# A nanobody against ribosomal protein uL23

The surface covered by the binder combined a largely nonpolar patch of helix and strand residues with a loop near the target's C-terminus. The target was large ribosomal subunit protein uL23 from Desulfobulbales, and the binder was a 113-residue nanobody.

Target sequence: MKNIYSVLQGPCLTEKAALMQEENGKIVFKVHRKANKIEVKNAVELMFNVKVKDVKTVTLRGKKKRVGKTVGFTNDWKKAYVTLSEGTINFADEL

Starting binder: DVQLQASGGGSVQAGGSLRLSCVASQNLSDFLTIGWYRQVPGSQRERVALIYDRLILYAGSVEGRFTISRDNAKNSIYLQMNNLKPEDSAVYYCRAILDGEYWGQGTQVTVSS

Here is the predicted structure of the unmutated complex.
Amino acid sequence: MKNIYSVLQGPCLTEKAALMQEENGKIVFKVHRKANKIEVKNAVELMFNVKVKDVKTVTLRGKKKRVGKTVGFTNDWKKAYVTLSEGTINFADEL
Amino acid sequence: DVQLQASGGGSVQAGGSLRLSCVASQNLSDFLTIGWYRQVPGSQRERVALIYDRLILYAGSVEGRFTISRDNAKNSIYLQMNNLKPEDSAVYYCRAILDGEYWGQGTQVTVSS
């Protein structure tokens, strides 16, 4: 069973994600690659004290990287698109 | 084992200011979130302000009046509370998320008319 506190891994701060939030009211998170929609819903509700209406997820593959003689991969990661039914999540810039 | 130590509560008249402090036992960059909650007796704890990665989130009722900030060198976050109102009276708690949920002890804020 996945730890609910490891589900969310940070915000997704691309221009595309910001536009989706503005136009569609969907907040985009980076989430654990093994997290399902229910786990994401529960984690967001716990962390931000909101009610979640809908969650959609997309898994993104890590990319191959070469550093000298060593070949590695960036980690797979997952986006979650979250729609709220109650409450708001409006981020301000860090001080 | 994360420990959080909150301080800075007290009594003030409406319109006054207070500054809360919370010292963490480890680097603030380790936490997914860290911030402030408050609780009035008989109610659930409510989110006041929190830092999520590099972003800041405020409750609507405190926006423009409260400011959260951090000092990474001191492993500390602060809540500057200006233009305090009686409805801001509560026990204020520092909260952090890492591999679990961690709470500091509360610090009482009392705002009188």

All structures and effects on binding described here were computed, and none was measured in an experiment. Numbering runs sequentially along each chain, without an antibody scheme. Each mutant was made from, and compared with, the template, meaning the best design up to that point.

## CDR3 at target Tyr5 and CDR2 at target Pro11

E101F on the target: a large predicted impairment. Binder Glu101 in CDR3 had rested against target Tyr5, but the mutant could not be placed on the target with confidence, so there were no new contacts to examine. A rigid aromatic ring may have been the wrong shape for this spot.

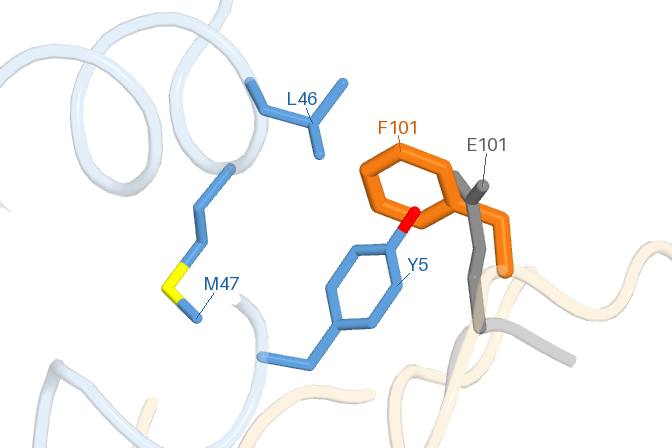
E101F beside target Tyr5, Leu46 and Met47, with the old side chain gray, the new one orange and the target's residues blue. These views use one predicted model apiece and draw its polar contacts as dashes; the text goes by what most predictions agree on, which may be fewer bonds.

L55M with G100P, computed against the template, came out strongly negative for binding. Binder Leu55 in CDR2 had packed against target Phe91, while binder Gly100 in CDR3 had only grazed target Tyr5. No reliable complex emerged. Proline may have distorted CDR3, or methionine may have fitted less snugly than leucine.

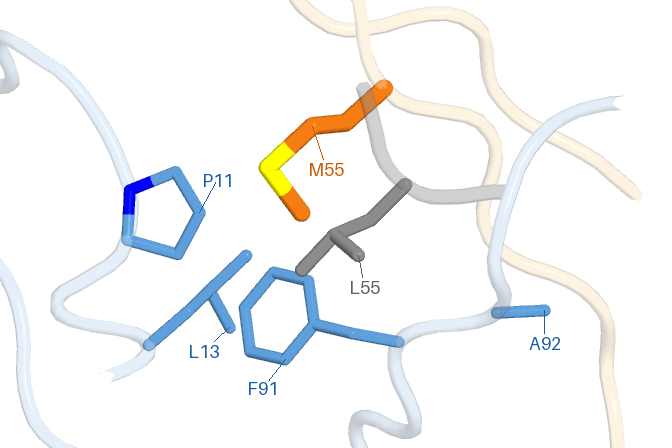
L55M with target Pro11, Leu13, Phe91 and Ala92.

The predicted binding verdict for T33V with Y52F: improved. Binder Tyr52 in CDR2 had hydrogen-bonded to the backbone of target Gly10 and packed against Gly10, Pro11, Phe29 and Phe48. Phe52 gave up the bond, kept the packing and added target Phe91. In CDR1, binder Val33 brushed target Met47, as threonine had. A ring without a hydroxyl plausibly suited this nonpolar patch, although neither swap was tested alone. Both entered the template.

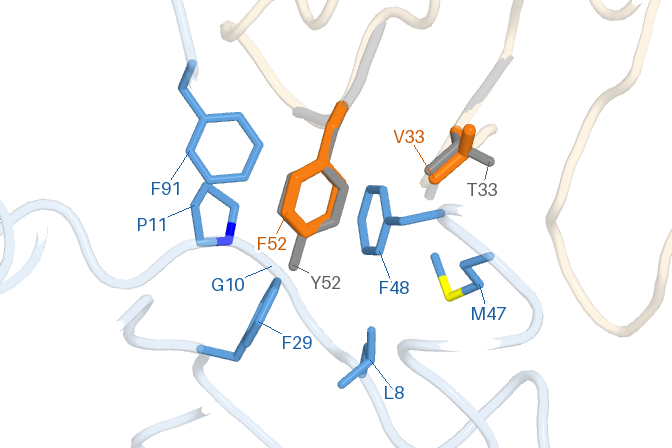
Y52F and T33V among target Gly10, Pro11, Phe29, Met47, Phe48 and Phe91.

## CDR3, the target's helices and its C-terminal loop

With G100L swapped in, the design ended up a weaker predicted binder. The faint contact of binder Gly100 with target Tyr5 gave way to an equally faint one with target Asn3. Elsewhere, binder Leu32 lost its packing against target Met47, and binder Arg95 lost its hydrogen bonds to the backbone of target Leu46 and Met47. The branched, nonpolar side chain may have shifted the loop and its neighbors.

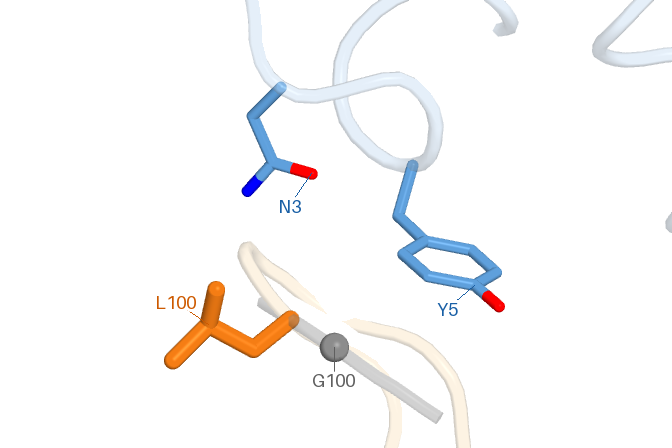
G100L near target Asn3 and Tyr5.

The R54L and G100Y pair seemed to hurt modelled binding. Binder position 54 in CDR2 kept its main-chain hydrogen bond with target Glu94, which required no particular side chain. Binder Tyr100 found no lasting contact, and binder Leu50 came away from target Phe48. The new side chains apparently offered nothing to offset that loss, though either could have caused it.

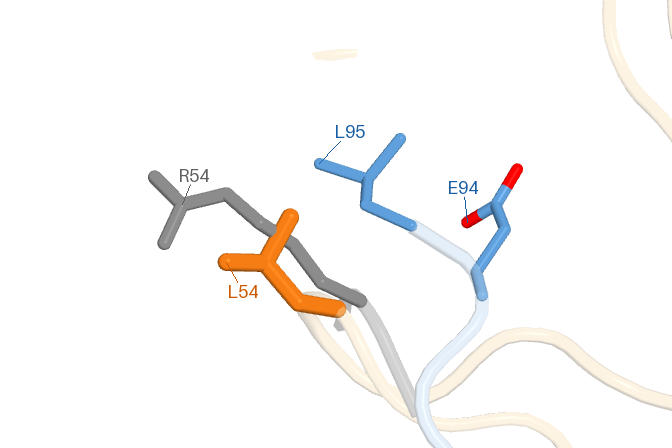
R54L beside target Glu94 and Leu95.

R95Y with G100A on the target: a probable impairment, by prediction. Binder Arg95 in CDR3 had hydrogen-bonded to the backbone of target Leu46 and Met47, whereas Tyr95 made no stable contact. Binder Ala100 still only skimmed target Tyr5, and the salt bridge from binder Arg70 to target Glu94 disappeared. Arginine is well suited to donating hydrogen bonds to carbonyls at a helix end, so its removal was the likelier cause.

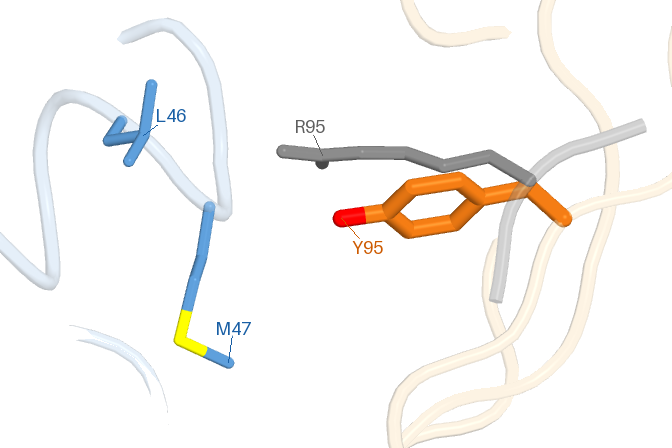
R95Y next to target Leu46 and Met47.

Computed against the template, L57P with G100R was negative for binding. Binder Leu57 in CDR2 had spanned target Phe48, Ile89, Asn90 and Phe91, but proline reached only Phe48 and Ile89. Binder Arg100 hardly met target Tyr5. In the binder's framework, Arg47 gained packing against target Phe48, while Arg70 lost its salt bridge. Proline's short reach and constrained backbone could explain the result, although the arginine swap may have contributed.

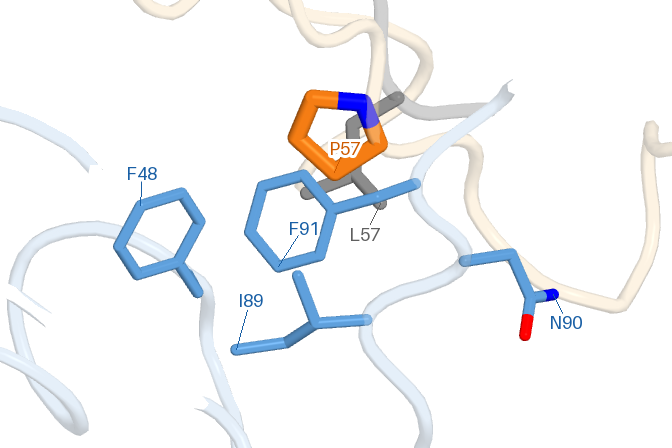
L57P against target Phe48, Ile89, Asn90 and Phe91.

## CDR1 and the nonpolar patch

The modelled binding verdict for L32Y with D99E: worsened. In CDR1, binder Tyr32 retained leucine's packing against target Leu8 and Met47 and added a hydrogen bond to the Leu8 backbone. In CDR3, binder Glu99 kept the backbone hydrogen bond that aspartate had made to target Asn3. The contacts did not explain the decline, and an extra hydrogen bond was evidently no guarantee of a better design.

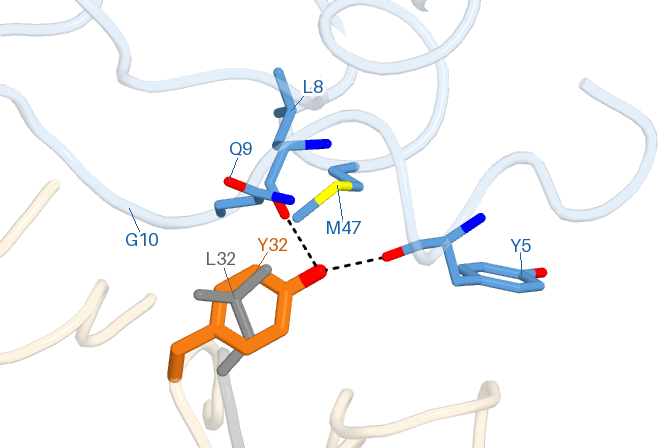
L32Y with target Tyr5, Leu8, Gln9, Gly10 and Met47.

Swapping in L32W and F52W left a much weaker predicted binder. Binder Leu32 had lain against target Leu8 and Met47, and binder Phe52 had sat among target Gly10, Pro11 and the nearby phenylalanines. With both replaced, the binder had no dependable position on the target. One or both indole rings may have been too large for the space.

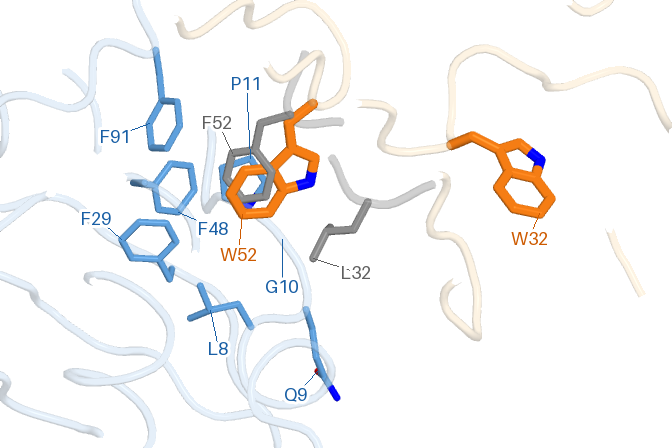
F52W and L32W among target Leu8, Gly10, Pro11, Phe29, Phe48 and Phe91.

The L55G and I97F swaps seemed to hurt predicted binding badly. In the template, binder Leu55 covered target Pro11, Leu13 and Phe91, and binder Ile97 in CDR3 leaned on target Tyr5. The mutant gave no trustworthy bound structure. Glycine removed a nonpolar side chain and may have loosened CDR2, while phenylalanine may have crowded target Tyr5. Their effects could not be separated.

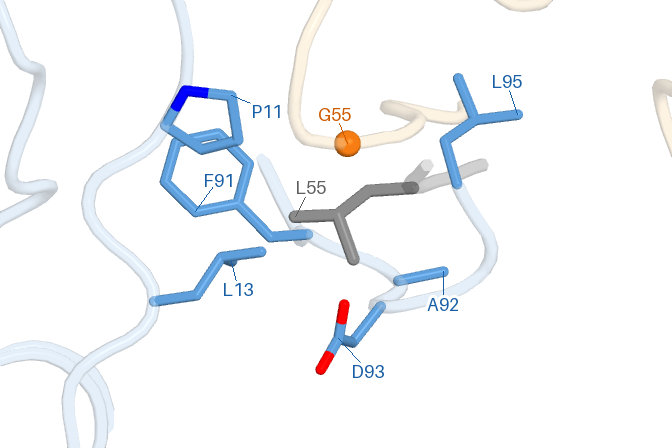
L55G near target Pro11, Leu13, Phe91 and Ala92.

L32M with I56W on the target: an expected impairment. Binder Met32 stayed on target Met47 but exchanged Leu8 for Gln9. In CDR2, binder Trp56 preserved the main-chain hydrogen bond with target Ala92, while its packing moved from target Glu94 to Leu95. The binder also lost the Arg70 salt bridge and a hydrogen bond from Glu101 to target Tyr5. The bulky tryptophan may have disturbed the fit around target Glu94, though methionine could have shared the blame.

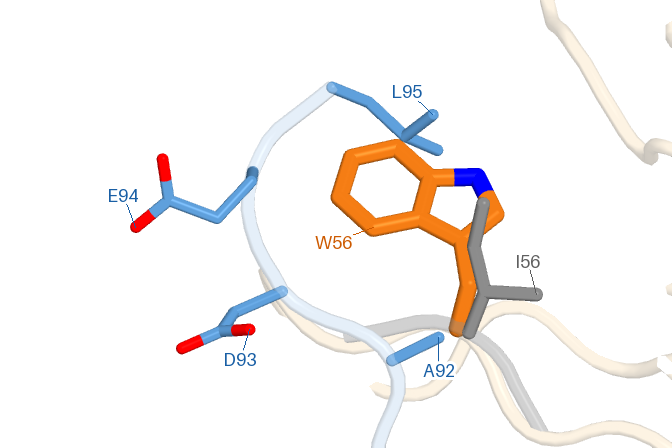
I56W along target Ala92, Asp93, Glu94 and Leu95.

S29L, computed against the template, was essentially flat for binding. Neither serine nor leucine at this CDR1 position made a persistent contact with the target, so the added nonpolar surface presumably had nothing to bury itself against. The swap was not kept, and the template still carried only T33V and Y52F.

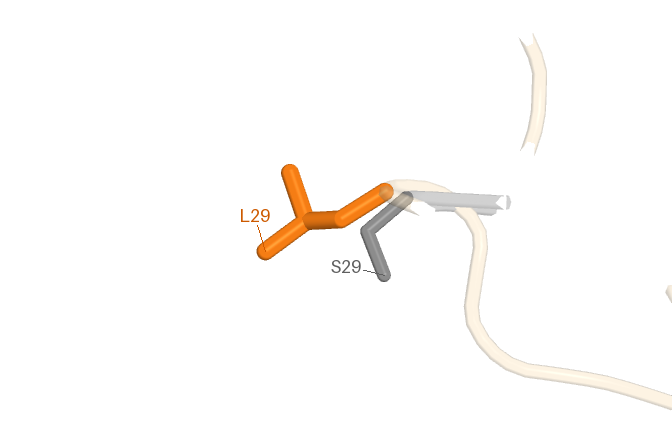
S29L, with no target residue close enough to be drawn.

## CDR2 along the target's C-terminal loop

The computed binding verdict for I51L with I56V: improved. Binder Ile51 had scarcely reached target Glu94, whereas Leu51 packed against it. Binder Val56 retained the main-chain hydrogen bond with target Ala92 and the contact with Glu94, and now packed against Ala92 too. Moving a branch at one position and trimming a carbon at the other may have let CDR2 settle closer to the loop. The gain belonged to the pair, and both swaps joined the template.

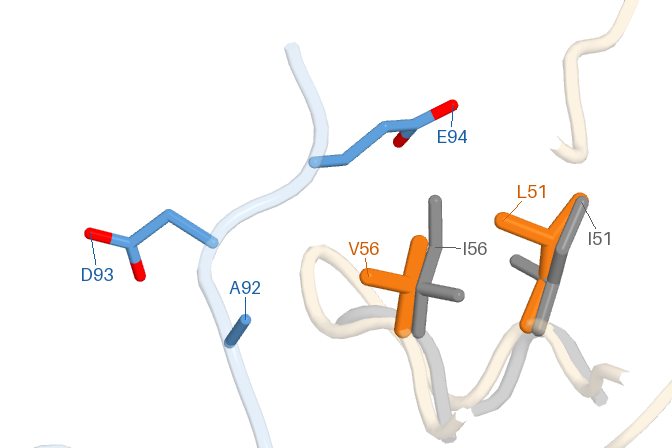
I56V and I51L beside target Ala92, Asp93 and Glu94.

With F52Y and V56I swapped in, the nanobody ended up a weaker binder in the prediction. Binder Tyr52 regained its hydrogen bond to the backbone of target Gly10 with its packing partners unchanged, while binder Ile56 kept its bond to target Ala92 but stopped packing there. Binder Leu32, Leu51 and Leu57 also lost packing against target Gln9, Glu94 and Phe48, respectively. Slightly larger side chains may have eased the surfaces apart, at a cost the restored bond did not cover.

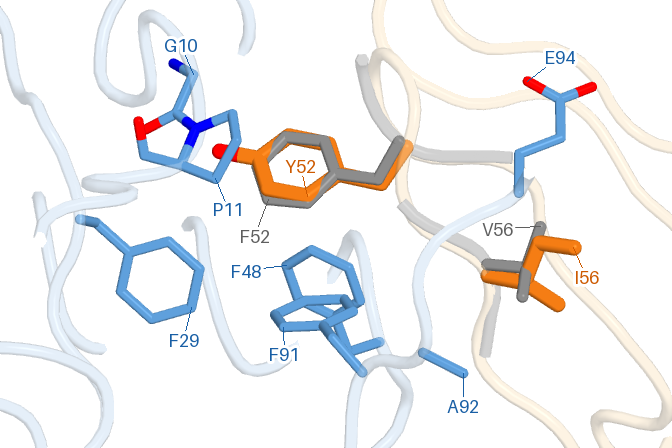
F52Y and V56I with target Gly10, Pro11, Phe29, Phe48, Phe91, Ala92 and Glu94.

The L57R and R95Y pair seemed to do severe harm to computed binding. Binder Leu57 had nestled against target Phe48 and Ile89 through Phe91, and binder Arg95 had bonded to the backbone of target Leu46 and Met47. No convincing arrangement was found for the mutant. R95Y had appeared earlier in a milder setback, which hinted that a charge in the nonpolar site of Leu57 added damage, although the template and partner swap both differed.

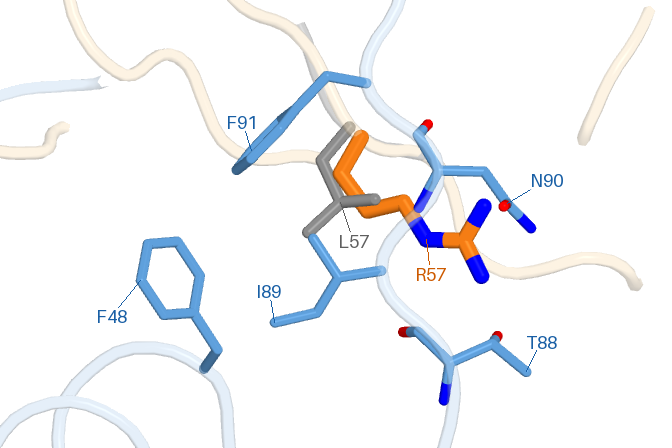
L57R, with the mutant laid onto the earlier design's pose, beside target Phe48, Thr88, Ile89, Asn90 and Phe91.

## The flanks at target Tyr5 and Ala92

E101M on the target: a probable improvement in modelled binding. Binder Met101 kept glutamate's packing against target Tyr5 and extended it to target Leu46. Binder Ile97 gained contact with target Met47, although binder Arg95 lost its bond to the Leu46 backbone. Phenylalanine had fared very poorly here in the starting design, so the benefit probably came from a side chain that was flexible as well as nonpolar. This mutant became the template.

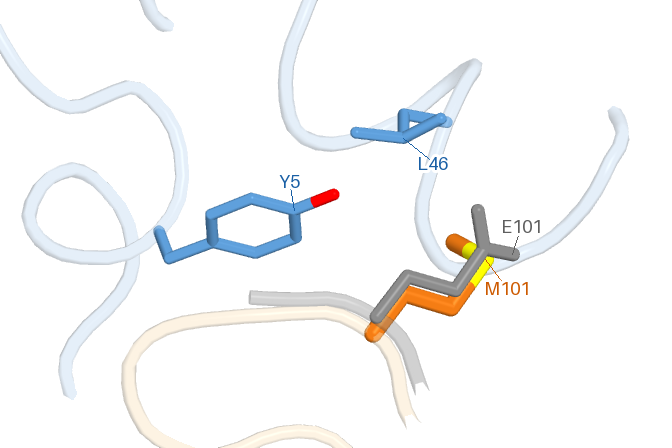
E101M with target Tyr5 and Leu46.

Computed against the template, G100N came out about level for binding. Binder Asn100 packed against target Tyr5, which glycine had only grazed, but the added contact brought no clear benefit. The position could evidently accept a small polar residue, where leucine had done harm. The template kept its glycine.

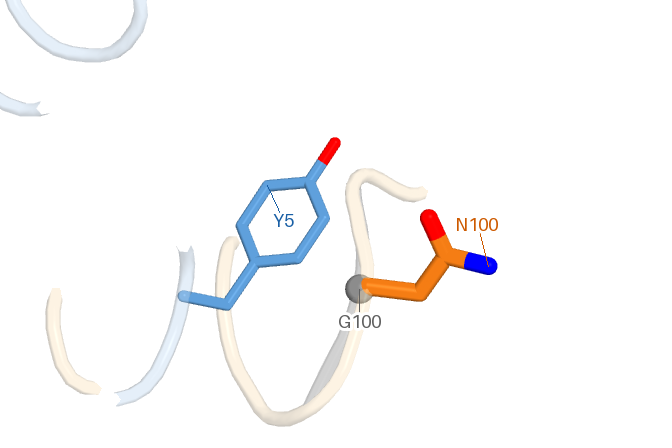
G100N next to target Tyr5.

The predicted binding verdict for V56I with M101E: worsened. Binder Ile56 again lost packing against target Ala92, and binder Glu101 hydrogen-bonded to target Tyr5 but no longer reached Leu46. Binder Asp99 gained a backbone hydrogen bond to target Asn3, while binder Tyr37 and Ile97 lost packing against target Asn49 and Met47, respectively. The new polar contacts apparently did not repay the lost packing. This agreed with the effect of E101M alone, but left the share of V56I unknown.

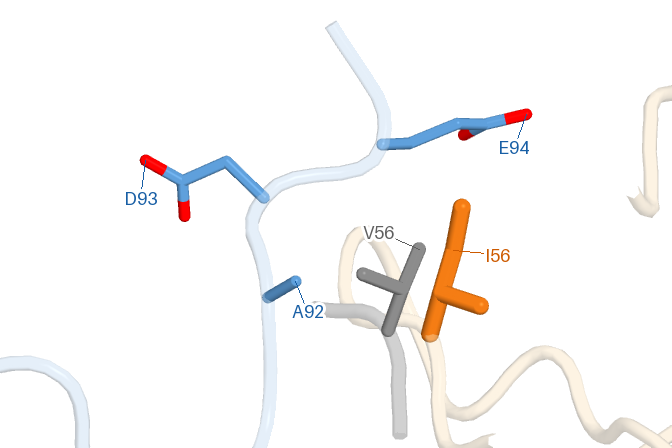
V56I beside target Ala92, Asp93 and Glu94.

## The interface as a whole

The best design was the E101M mutant, which also carried T33V, I51L, Y52F and I56V. It was predicted to bind far better than the starting nanobody, with moderate confidence in the modelled interface.

Final binder: DVQLQASGGGSVQAGGSLRLSCVASQNLSDFLVIGWYRQVPGSQRERVALLFDRLVLYAGSVEGRFTISRDNAKNSIYLQMNNLKPEDSAVYYCRAILDGMYWGQGTQVTVSS

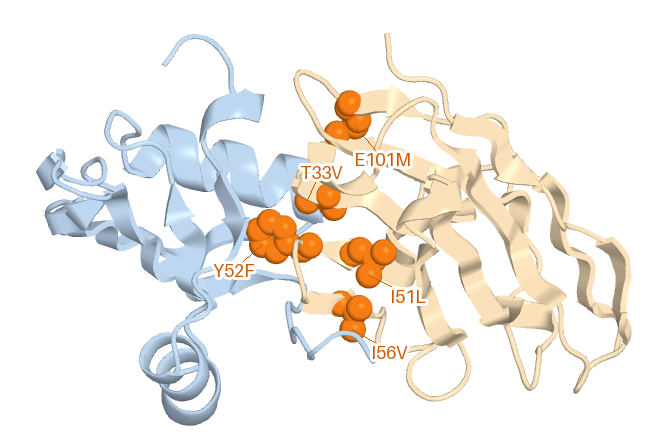
The whole final complex, with the target pale blue, the binder pale orange and the side chains that differ from the start as orange spheres.

The predictions favored a nonpolar CDR2 at the heart of the interface. Binder Phe52 sat against target Gly10, Pro11, Phe29, Phe48 and Phe91, flanked by binder leucines at 50, 55 and 57. Along the target's Ala92 to Glu94 stretch, they favored the binder's aliphatic pair Leu51 and Val56, accompanied by main-chain hydrogen bonds at binder positions 54 and 56 and a salt bridge from binder Arg70.

At the target's helices, the favored binder had aliphatic Leu32 and Ile97, a long hydrogen-bond donor in Arg95 and a flexible, nonpolar Met101, the only gain traced to a single swap. Its framework also took part, with Tyr37 bonding to target Met47 and Asn49, and Arg47 to the backbone of target Phe48 and Thr88.

The predictions went against phenylalanine at binder position 101 and leucine at 100, and gave no reward for leucine at 29. On the weaker evidence of paired swaps, they also discouraged aromatic rings at 32, 95 and 97, tryptophan at 52 and 56, and replacing the leucines at 55 and 57. Overall, they favored close-fitting nonpolar side chains over added bulk or hydrogen bonds gained at the expense of packing.